User: Which surface does this antibody Fv cover on its target, a TusA family sulfurtransferase from Neokomagataea?

Target: MKENEIHTIDIRDKKCPMTTVYIRTKFDSIDAGDKLEIILKGHETRKNVQEMLRFIPCIVVKDFDVYMDDNSFSGLIEKE

Starting Fv: VH: DVQLQESGPGLVKPSQSLSLTCSVTGYSINSEYVWNWIRQFPGNKLEWMGYIIFTGTTEYNPSLKNRVSITRDTSKNQFFLKLNSVTAEDTARYYCTRNSDDDDYWGQGTLVTVSA VL: DIVMTQSQKFMSTSVGDRVSITCKASQNVTTMLAWYQQKPGQSPKLLIYSASSRYTGVPDRFTGSGSGTDFTLTINNMKSEDLADYFCQQGLALPFTFGAGTKLELK

Co-folded model of the target and the binder:
């Protein structure tokens, strides 16, 4: 029996639209019940991703919080 | 420098398939980015048809999902649009594009007329 | 689908004027909003990305503003070469969608 997995995607070096495109593509590839950690950079990208997540079938497990000293943030979602 | 160019038949009969090629120079389509097909109808309305990303994954406009497919040949650095079961409402100028914050590349567009 | 509405299909203006073109999204698109300029016989060209950032080579008389659902493209000191169609486009949610366009004309 397959256990639910935690996946990670790091988009700190990506520019719009690749930021949301990478997240969407990774999210589509994982199984229902899996979790996806998203690492991103910048306040604008954080807001854009937070709103984009409302358009995909996920649950926010952990809201974005500071990741490193480079103005980056990490959040965790679960695929429904 | 990156350039995109559309090619394909300019006239297609109803119920047939429309097939277009986007030839890309100056950048490898399997390296990065989103590679789109966008069409512009008479009257100037723009419609995003779908994309293929550098990994080969596709997304389509739901209004076209059952009729549209986007594929690629990375050895020729080309990606393709196929639209099945066309009608006169598919008459438009078809563009291939790559767009991001730091670049904006459109082909010149190719006019496709669907007429008996 | 997120519907992008440009309520003015045509706008009459004069050289030297300040022109504002509006775009309204049916849902919050944050700042994932672009503006394109299209002249006759040409493909669209990017002017503004991320609601307010000018694309490379775009004159500073073009200014984008707004966030969420209400967006404005402003042209200060309008020039004859600015006569074109202008489209907004949201990139937040699939399918990506465009406004119907605003044509800028001389009075």
């Amino acid at each position: 029996m397959k256990e639910n997995e935690i996946h990670t995607i790091d988009i700190r070096d990506k520019k719009c639209p690749m930021t949301t495109v990478y997240i969407r593509t990774k999210f589509d590839s994982i199984d229902a019940g899996d979790k996806l950690e998203i690492i991103l950079k910048g306040h604008e990208t954080r807001k854009n991703v937070q709103e984009m997540l409302r358009f995909i079938p996920c649950i926010v497990v952990k809201d974005f919080d500071v990741y490193m000293d480079d103005n980056s943030f990490s959040g965790l979602i679960e695929k429904e | 420098d990156v350039q995109l160019q559309e090619s394909g038949p300019g006239l297609v009969k109803p119920s047939q398939s429309l097939s277009l090629t986007c030839s890309v120079t100056g950048y490898s389509i399997n390296s990065e980015y989103v590679w789109n097909w966008i069409r512009q109808f008479p009257g100037n309305k723009l419609e995003w048809m779908g994309y293929i990303i550098f990994t080969g994954t596709t997304e389509y406009n739901p209004s076209l999902k059952n009729r549209v497919s986007i594929t690629r040949d990375t050895s020729k650095n080309q990606f393709f649009l196929k639209l099945n079961s066309v009608t006169a409402e598919d008459t438009a100028r078809y563009y291939c594009t790559r767009n991001s914050d730091d670049d904006d590349y459109w082909g010149q567009g190719t006019l496709v007329t669907v007429s008996a | 689908d997120i519907v992008m509405t440009q309520s003015q299909k045509f706008m009459s203006t004069s050289v030297g004027d300040r022109v504002s073109i509006t775009c309204k999204a049916s849902q919050n698109v944050t700042t994932m909003l672009a503006w394109y300029q299209q002249k006759p016989g040409q493909s669209p060209k990017l002017l503004i990305y991320s609601a307010s950032s000018r694309y490379t080579g775009v004159p500073d008389r073009f200014t984008g503003s707004g966030s969420g659902t209400d967006f404005t493209l402003t042209i200060n000191n309008m020039k004859s070469e600015d006569l074109a169609d202008y489209f907004c486009q949201q990139g937040l949610a699939l399918p990506f969608t465009f406004g119907a366009g605003t044509k800028l004309e001389l009075k």

Reply: It covers a loop at K14 to C16 and helical stretches spanning P17 to D28 and E44 to F55. Binder residues are marked HC (heavy chain) or LC (light chain), numbered sequentially along each; unmarked residues are the target's. All structures and outcomes here are computed, plausible but unverified by measurement.

User: I can only afford mutants that improve binding. Does LC N28E/L92M qualify?

Reply: It doesn't; predicted binding is flat. LC E28 still lies against E51. LC M92 loses N48 but keeps its backbone hydrogen bond to R24 and its packing on E51, M52 and F55, so a flexible hydrophobic substitute seems tolerated.

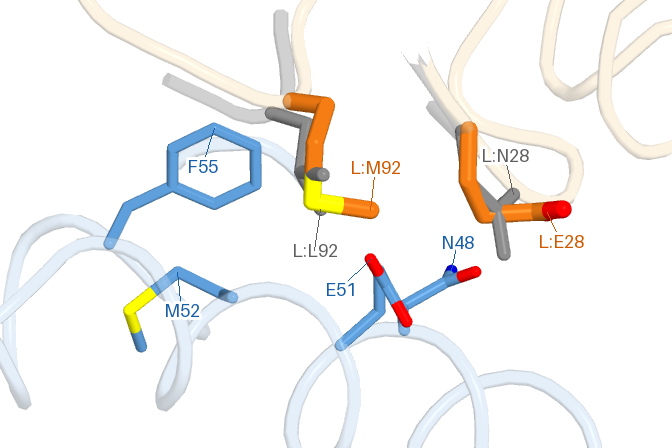
LC N28E/L92M near target N48, E51, M52 and F55, with old side chains gray, new ones orange and target residues blue. Only one of the repeated predictions is pictured each time, with dashes for its possible hydrogen bonds; a bond that most other predictions lack is treated as absent in the text.

User: I need something at least as good as the baseline, the best design so far. Does HC N30T clear that bar?

Reply: Yes, it is predicted to match it, though a tie leaves the baseline unchanged. Neither side chain at this CDR-H1 position makes lasting contact with the target.

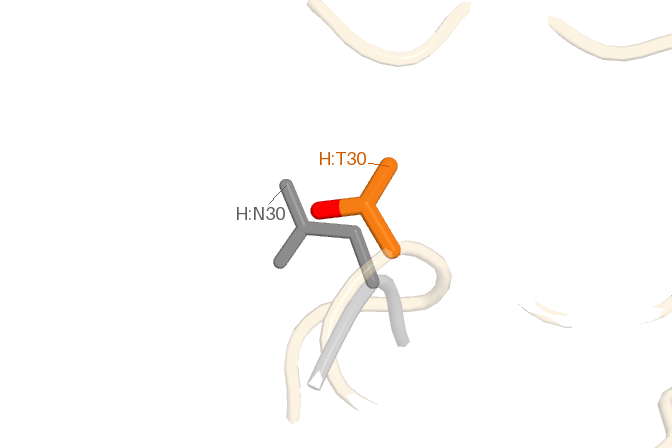
HC N30T, with no target residue close enough to draw.

User: Rate HC N99G/LC T31P as positive, negative or null for affinity.

Reply: Strongly negative, most likely. HC N99 grazes P17 and LC T31 hydrogen-bonds to E44 and N48, but the mutant has no reliable bound structure. Proline removes hydrogen-bond donors and glycine may loosen CDR-H3; either could be responsible.

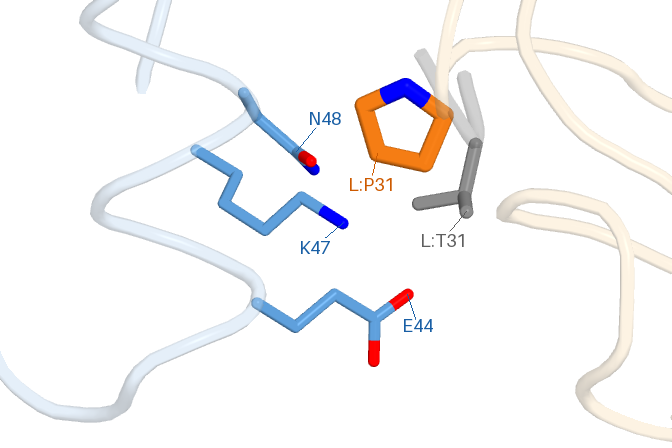
LC T31P near target E44, K47 and N48.

User: How does LC L94Y/F96L affect recognition of the target?

Reply: Predicted recognition is essentially the same. LC Y94 rests on R24 as leucine does, and LC 96 has no stable contact either way. R24 gains a salt bridge with HC E59 but loses its bond to LC L92, perhaps an even trade.

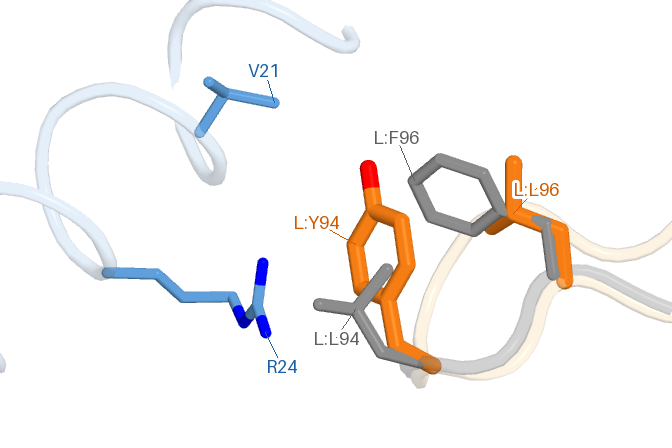
LC L94Y/F96L near target V21 and R24.

User: Does HC I53V earn a place in my budget?

Reply: It does; predicted binding goes up, making this the new baseline. In CDR-H2, isoleucine packs against V21 and T25, whereas valine only brushes T25. HC Y33 gains contact with M18, so the shorter side chain may let neighbouring loops settle better.

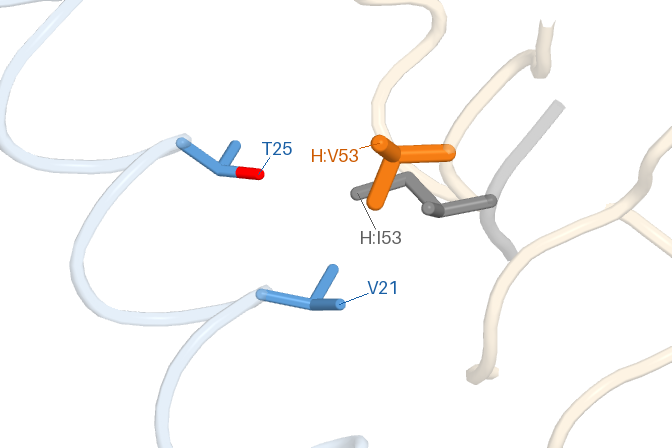
HC I53V near target V21 and T25.

User: Does HC S100N/LC L92I at least hold level?

Reply: No, it is predicted to fall short. HC S100 skims C16, P17 and M18; asparagine reaches only M18. LC I92 keeps its packing, but its backbone bond moves from R24 to T20, and the HC Y33 contact with M18 disappears. Either change may shift the fit.

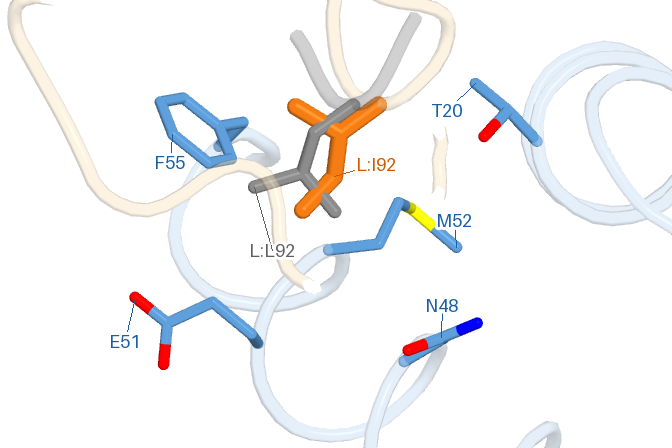
LC L92I near target T20, N48, E51, M52 and F55.

User: What rating does HC W35Y/T57S/N99M get?

Reply: Positive, most likely, and all three changes enter the baseline. HC M99 in CDR-H3 packs against the nonpolar P17 and M18, which asparagine only grazes, although HC D102 loses its salt bridge to K15. HC 35 stays off the target and HC 57 hardly reaches T25. The methionine is a plausible cause, but it isn't tested alone.

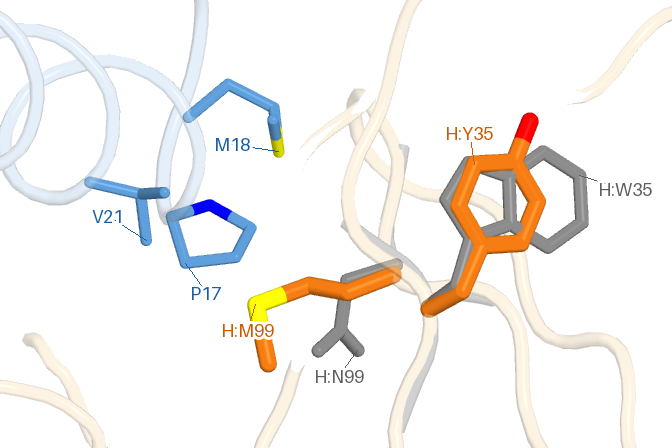
HC W35Y/N99M near target P17, M18 and V21.

User: What happens to recognition with HC Y51H, LC T31H/F96S?

Reply: It suffers badly in the prediction. HC H51 and LC S96 both lose touch with V21, and LC H31 merely leans on E44, without threonine's hydrogen bonds to E44 and N48. Losing nonpolar cover and polar anchoring together probably accounts for it.

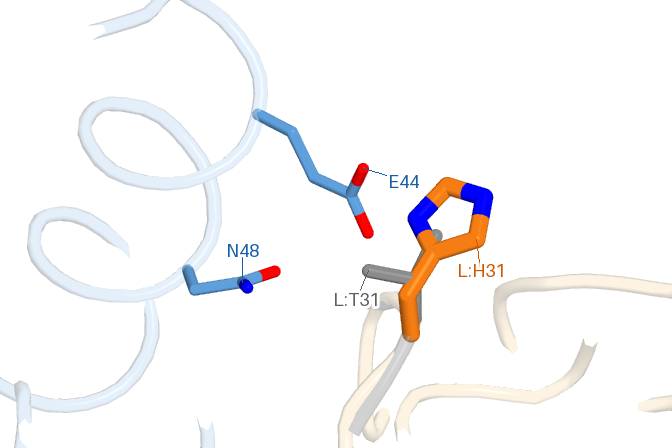
LC T31H near target E44 and N48.

User: Is HC E32L/S100A, LC G91D worth paying for?

Reply: No; predicted binding drops sharply. HC L32 cannot form glutamate's salt bridge to K14 or hydrogen bond to Y22. HC A100 makes only glancing contacts, like serine, while LC D91 presses a charge against nonpolar P17. The lost bonds and misplaced charge are both suspects.

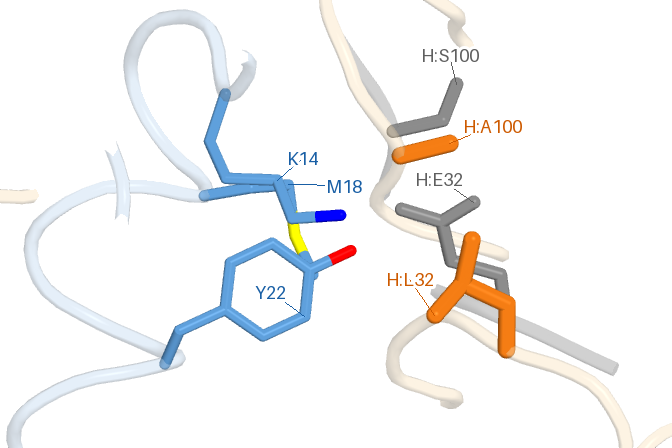
HC E32L/S100A near target K14, M18 and Y22.

User: Does HC M99L, LC L92F/F96L meet the baseline?

Reply: No, it is predicted to fall far short. HC L99 only brushes P17 and loses M18, suggesting branched leucine lacks methionine's reach. LC F92 keeps its packing but loses the R24 bond, and LC L96 leaves V21. The blame cannot be divided among them.

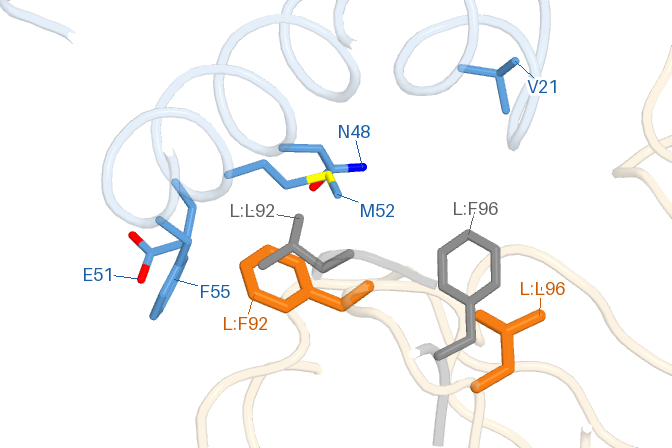
LC L92F/F96L near target V21, N48, E51, M52 and F55.

User: Is HC S100K positive, negative or null?

Reply: Negative, most likely. Lysine gives up serine's light contacts with C16 and P17, and LC L92 and L94 both lose R24. A long, positive side chain may fit poorly beside a loop already carrying K14 and K15.

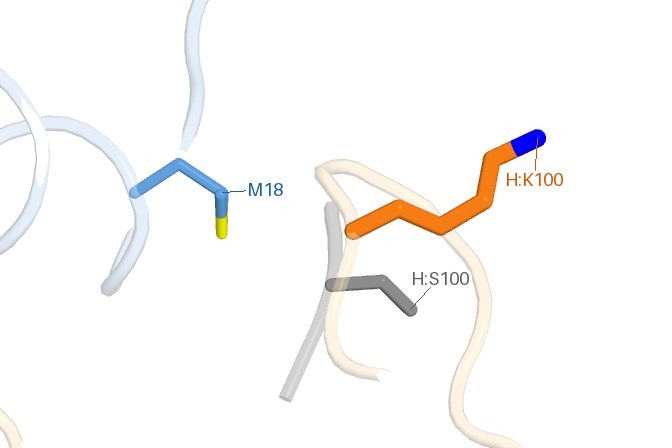
HC S100K near target M18.

User: Help me understand what HC V34T/D102N does to recognition.

Reply: It looks essentially the same in the prediction, so the baseline stays. HC T34 keeps V21 but loses M18, which HC F54 picks up; HC 102 remains off the target. The HC E32 salt bridge to K14 also disappears, so that bond alone seems dispensable.

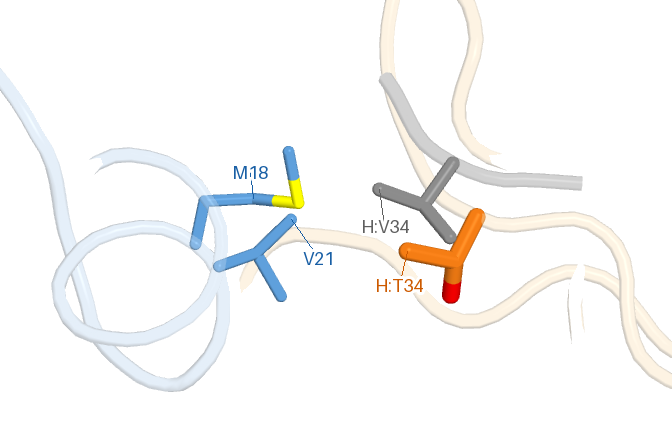
HC V34T near target M18 and V21.

User: Would HC V53S/E59D, LC T30N qualify as an improvement?

Reply: It wouldn't; predicted binding goes down. HC S53 weakens the packing on T25. HC D59 gains a salt bridge to R24 but stays near the like-charged D28. LC N30 adds a hydrogen bond to the K47 backbone while losing its packing on N48. The new polar bonds apparently don't repay the lost packing.

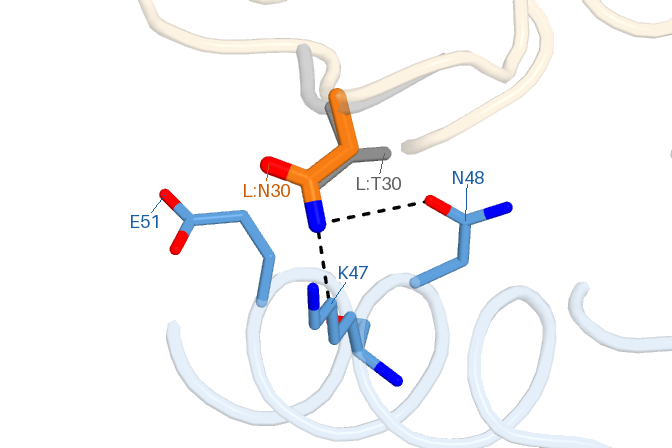
LC T30N near target K47, N48 and E51.

User: Does LC T30V/G91L clear the bar?

Reply: Yes, it is predicted to surpass the baseline and replaces it. LC V30 in CDR-L1 gives up a hydrogen bond to N48 but packs along K47, N48 and E51. In CDR-L3, glycine only skims T20, whereas LC L91 reaches P17, suiting its nonpolar ring. Added packing probably helps, though neither change is isolated.

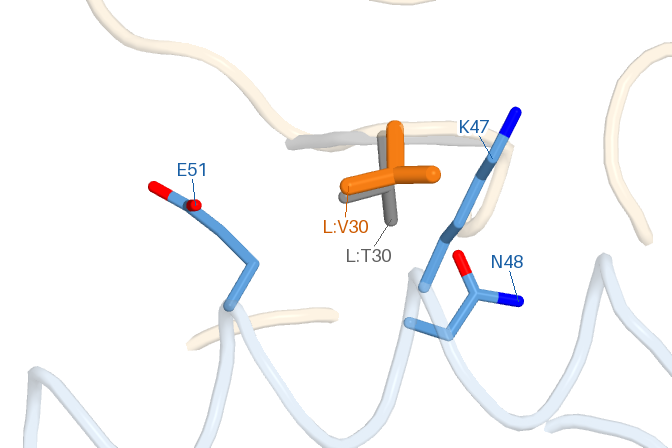
LC T30V near target K47, N48 and E51.

User: How would you rate HC Y33F/LC S50V?

Reply: Null, most likely, so neither change is kept. HC 33 bonds to Y22 through its backbone and needs no hydroxyl for that. Phenylalanine adds contact with M18 without evident benefit, and LC V50 sits on C16 as serine does.

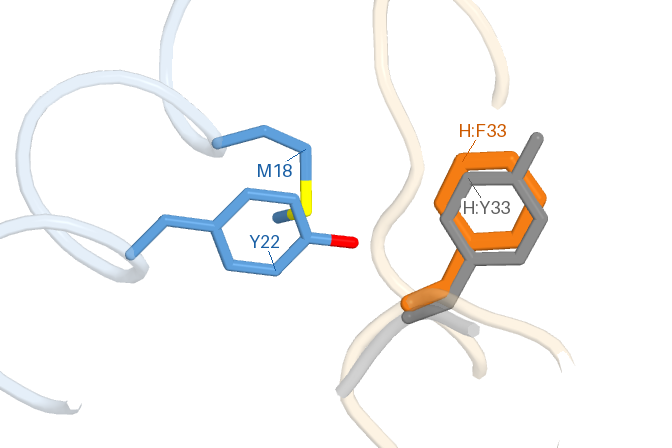
HC Y33F near target M18 and Y22.

User: And how does LC T31D/M32F affect recognition?

Reply: Predicted recognition suffers greatly. LC D31 keeps a hydrogen bond to N48 but replaces the one to E44 with a like-charge encounter. LC F32 touches C16, P17, T20 and N48, as methionine does. Repulsion is the likelier explanation, though the ring's bulk may contribute.

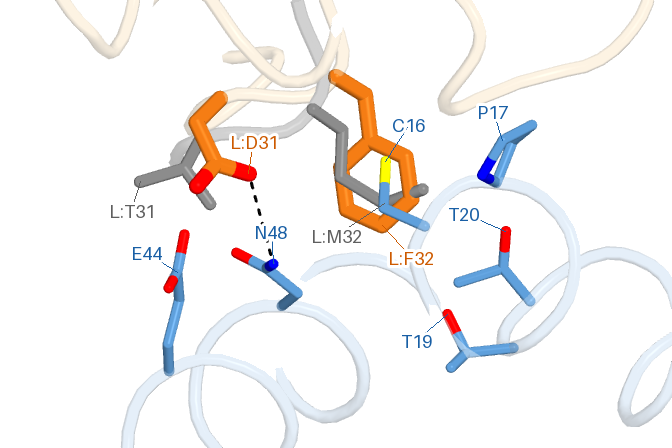
LC T31D/M32F near target C16, P17, T19, T20, E44 and N48.

User: Which design comes out best, and what does this target want?

Reply: The best carries HC W35Y/I53V/T57S/N99M and LC T30V/G91L, and is predicted to bind far better than the start.

Final Fv: VH: DVQLQESGPGLVKPSQSLSLTCSVTGYSINSEYVYNWIRQFPGNKLEWMGYIVFTGSTEYNPSLKNRVSITRDTSKNQFFLKLNSVTAEDTARYYCTRMSDDDDYWGQGTLVTVSA VL: DIVMTQSQKFMSTSVGDRVSITCKASQNVVTMLAWYQQKPGQSPKLLIYSASSRYTGVPDRFTGSGSGTDFTLTINNMKSEDLADYFCQQLLALPFTFGAGTKLELK

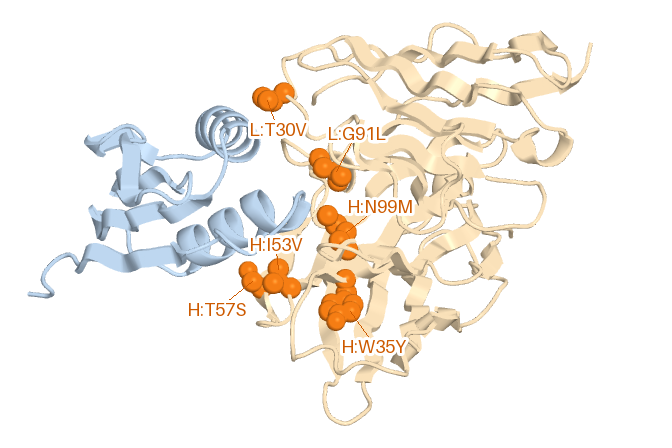
The final complex, with the target pale blue, the binder pale orange and side chains that differ from the start as orange spheres.

The predictions favor nonpolar cover for P17, M18 and V21, supplied by HC M99, V34 and Y51 with LC L91 and F96. They favor compact valines at HC 53, beside T25, and LC 30, along K47, N48 and E51, with leucine or methionine at LC 92 against M52 and F55. The polar anchors to keep are LC T31, bonding to E44 and N48, and HC E32, facing K14 and Y22.

They disfavor lysine at HC 100, where small serine does best among the residues tried. With less certainty, since these changes come in combinations, they argue against replacing LC T31, placing acids beside E44 or P17, and trading packing for extra polar bonds.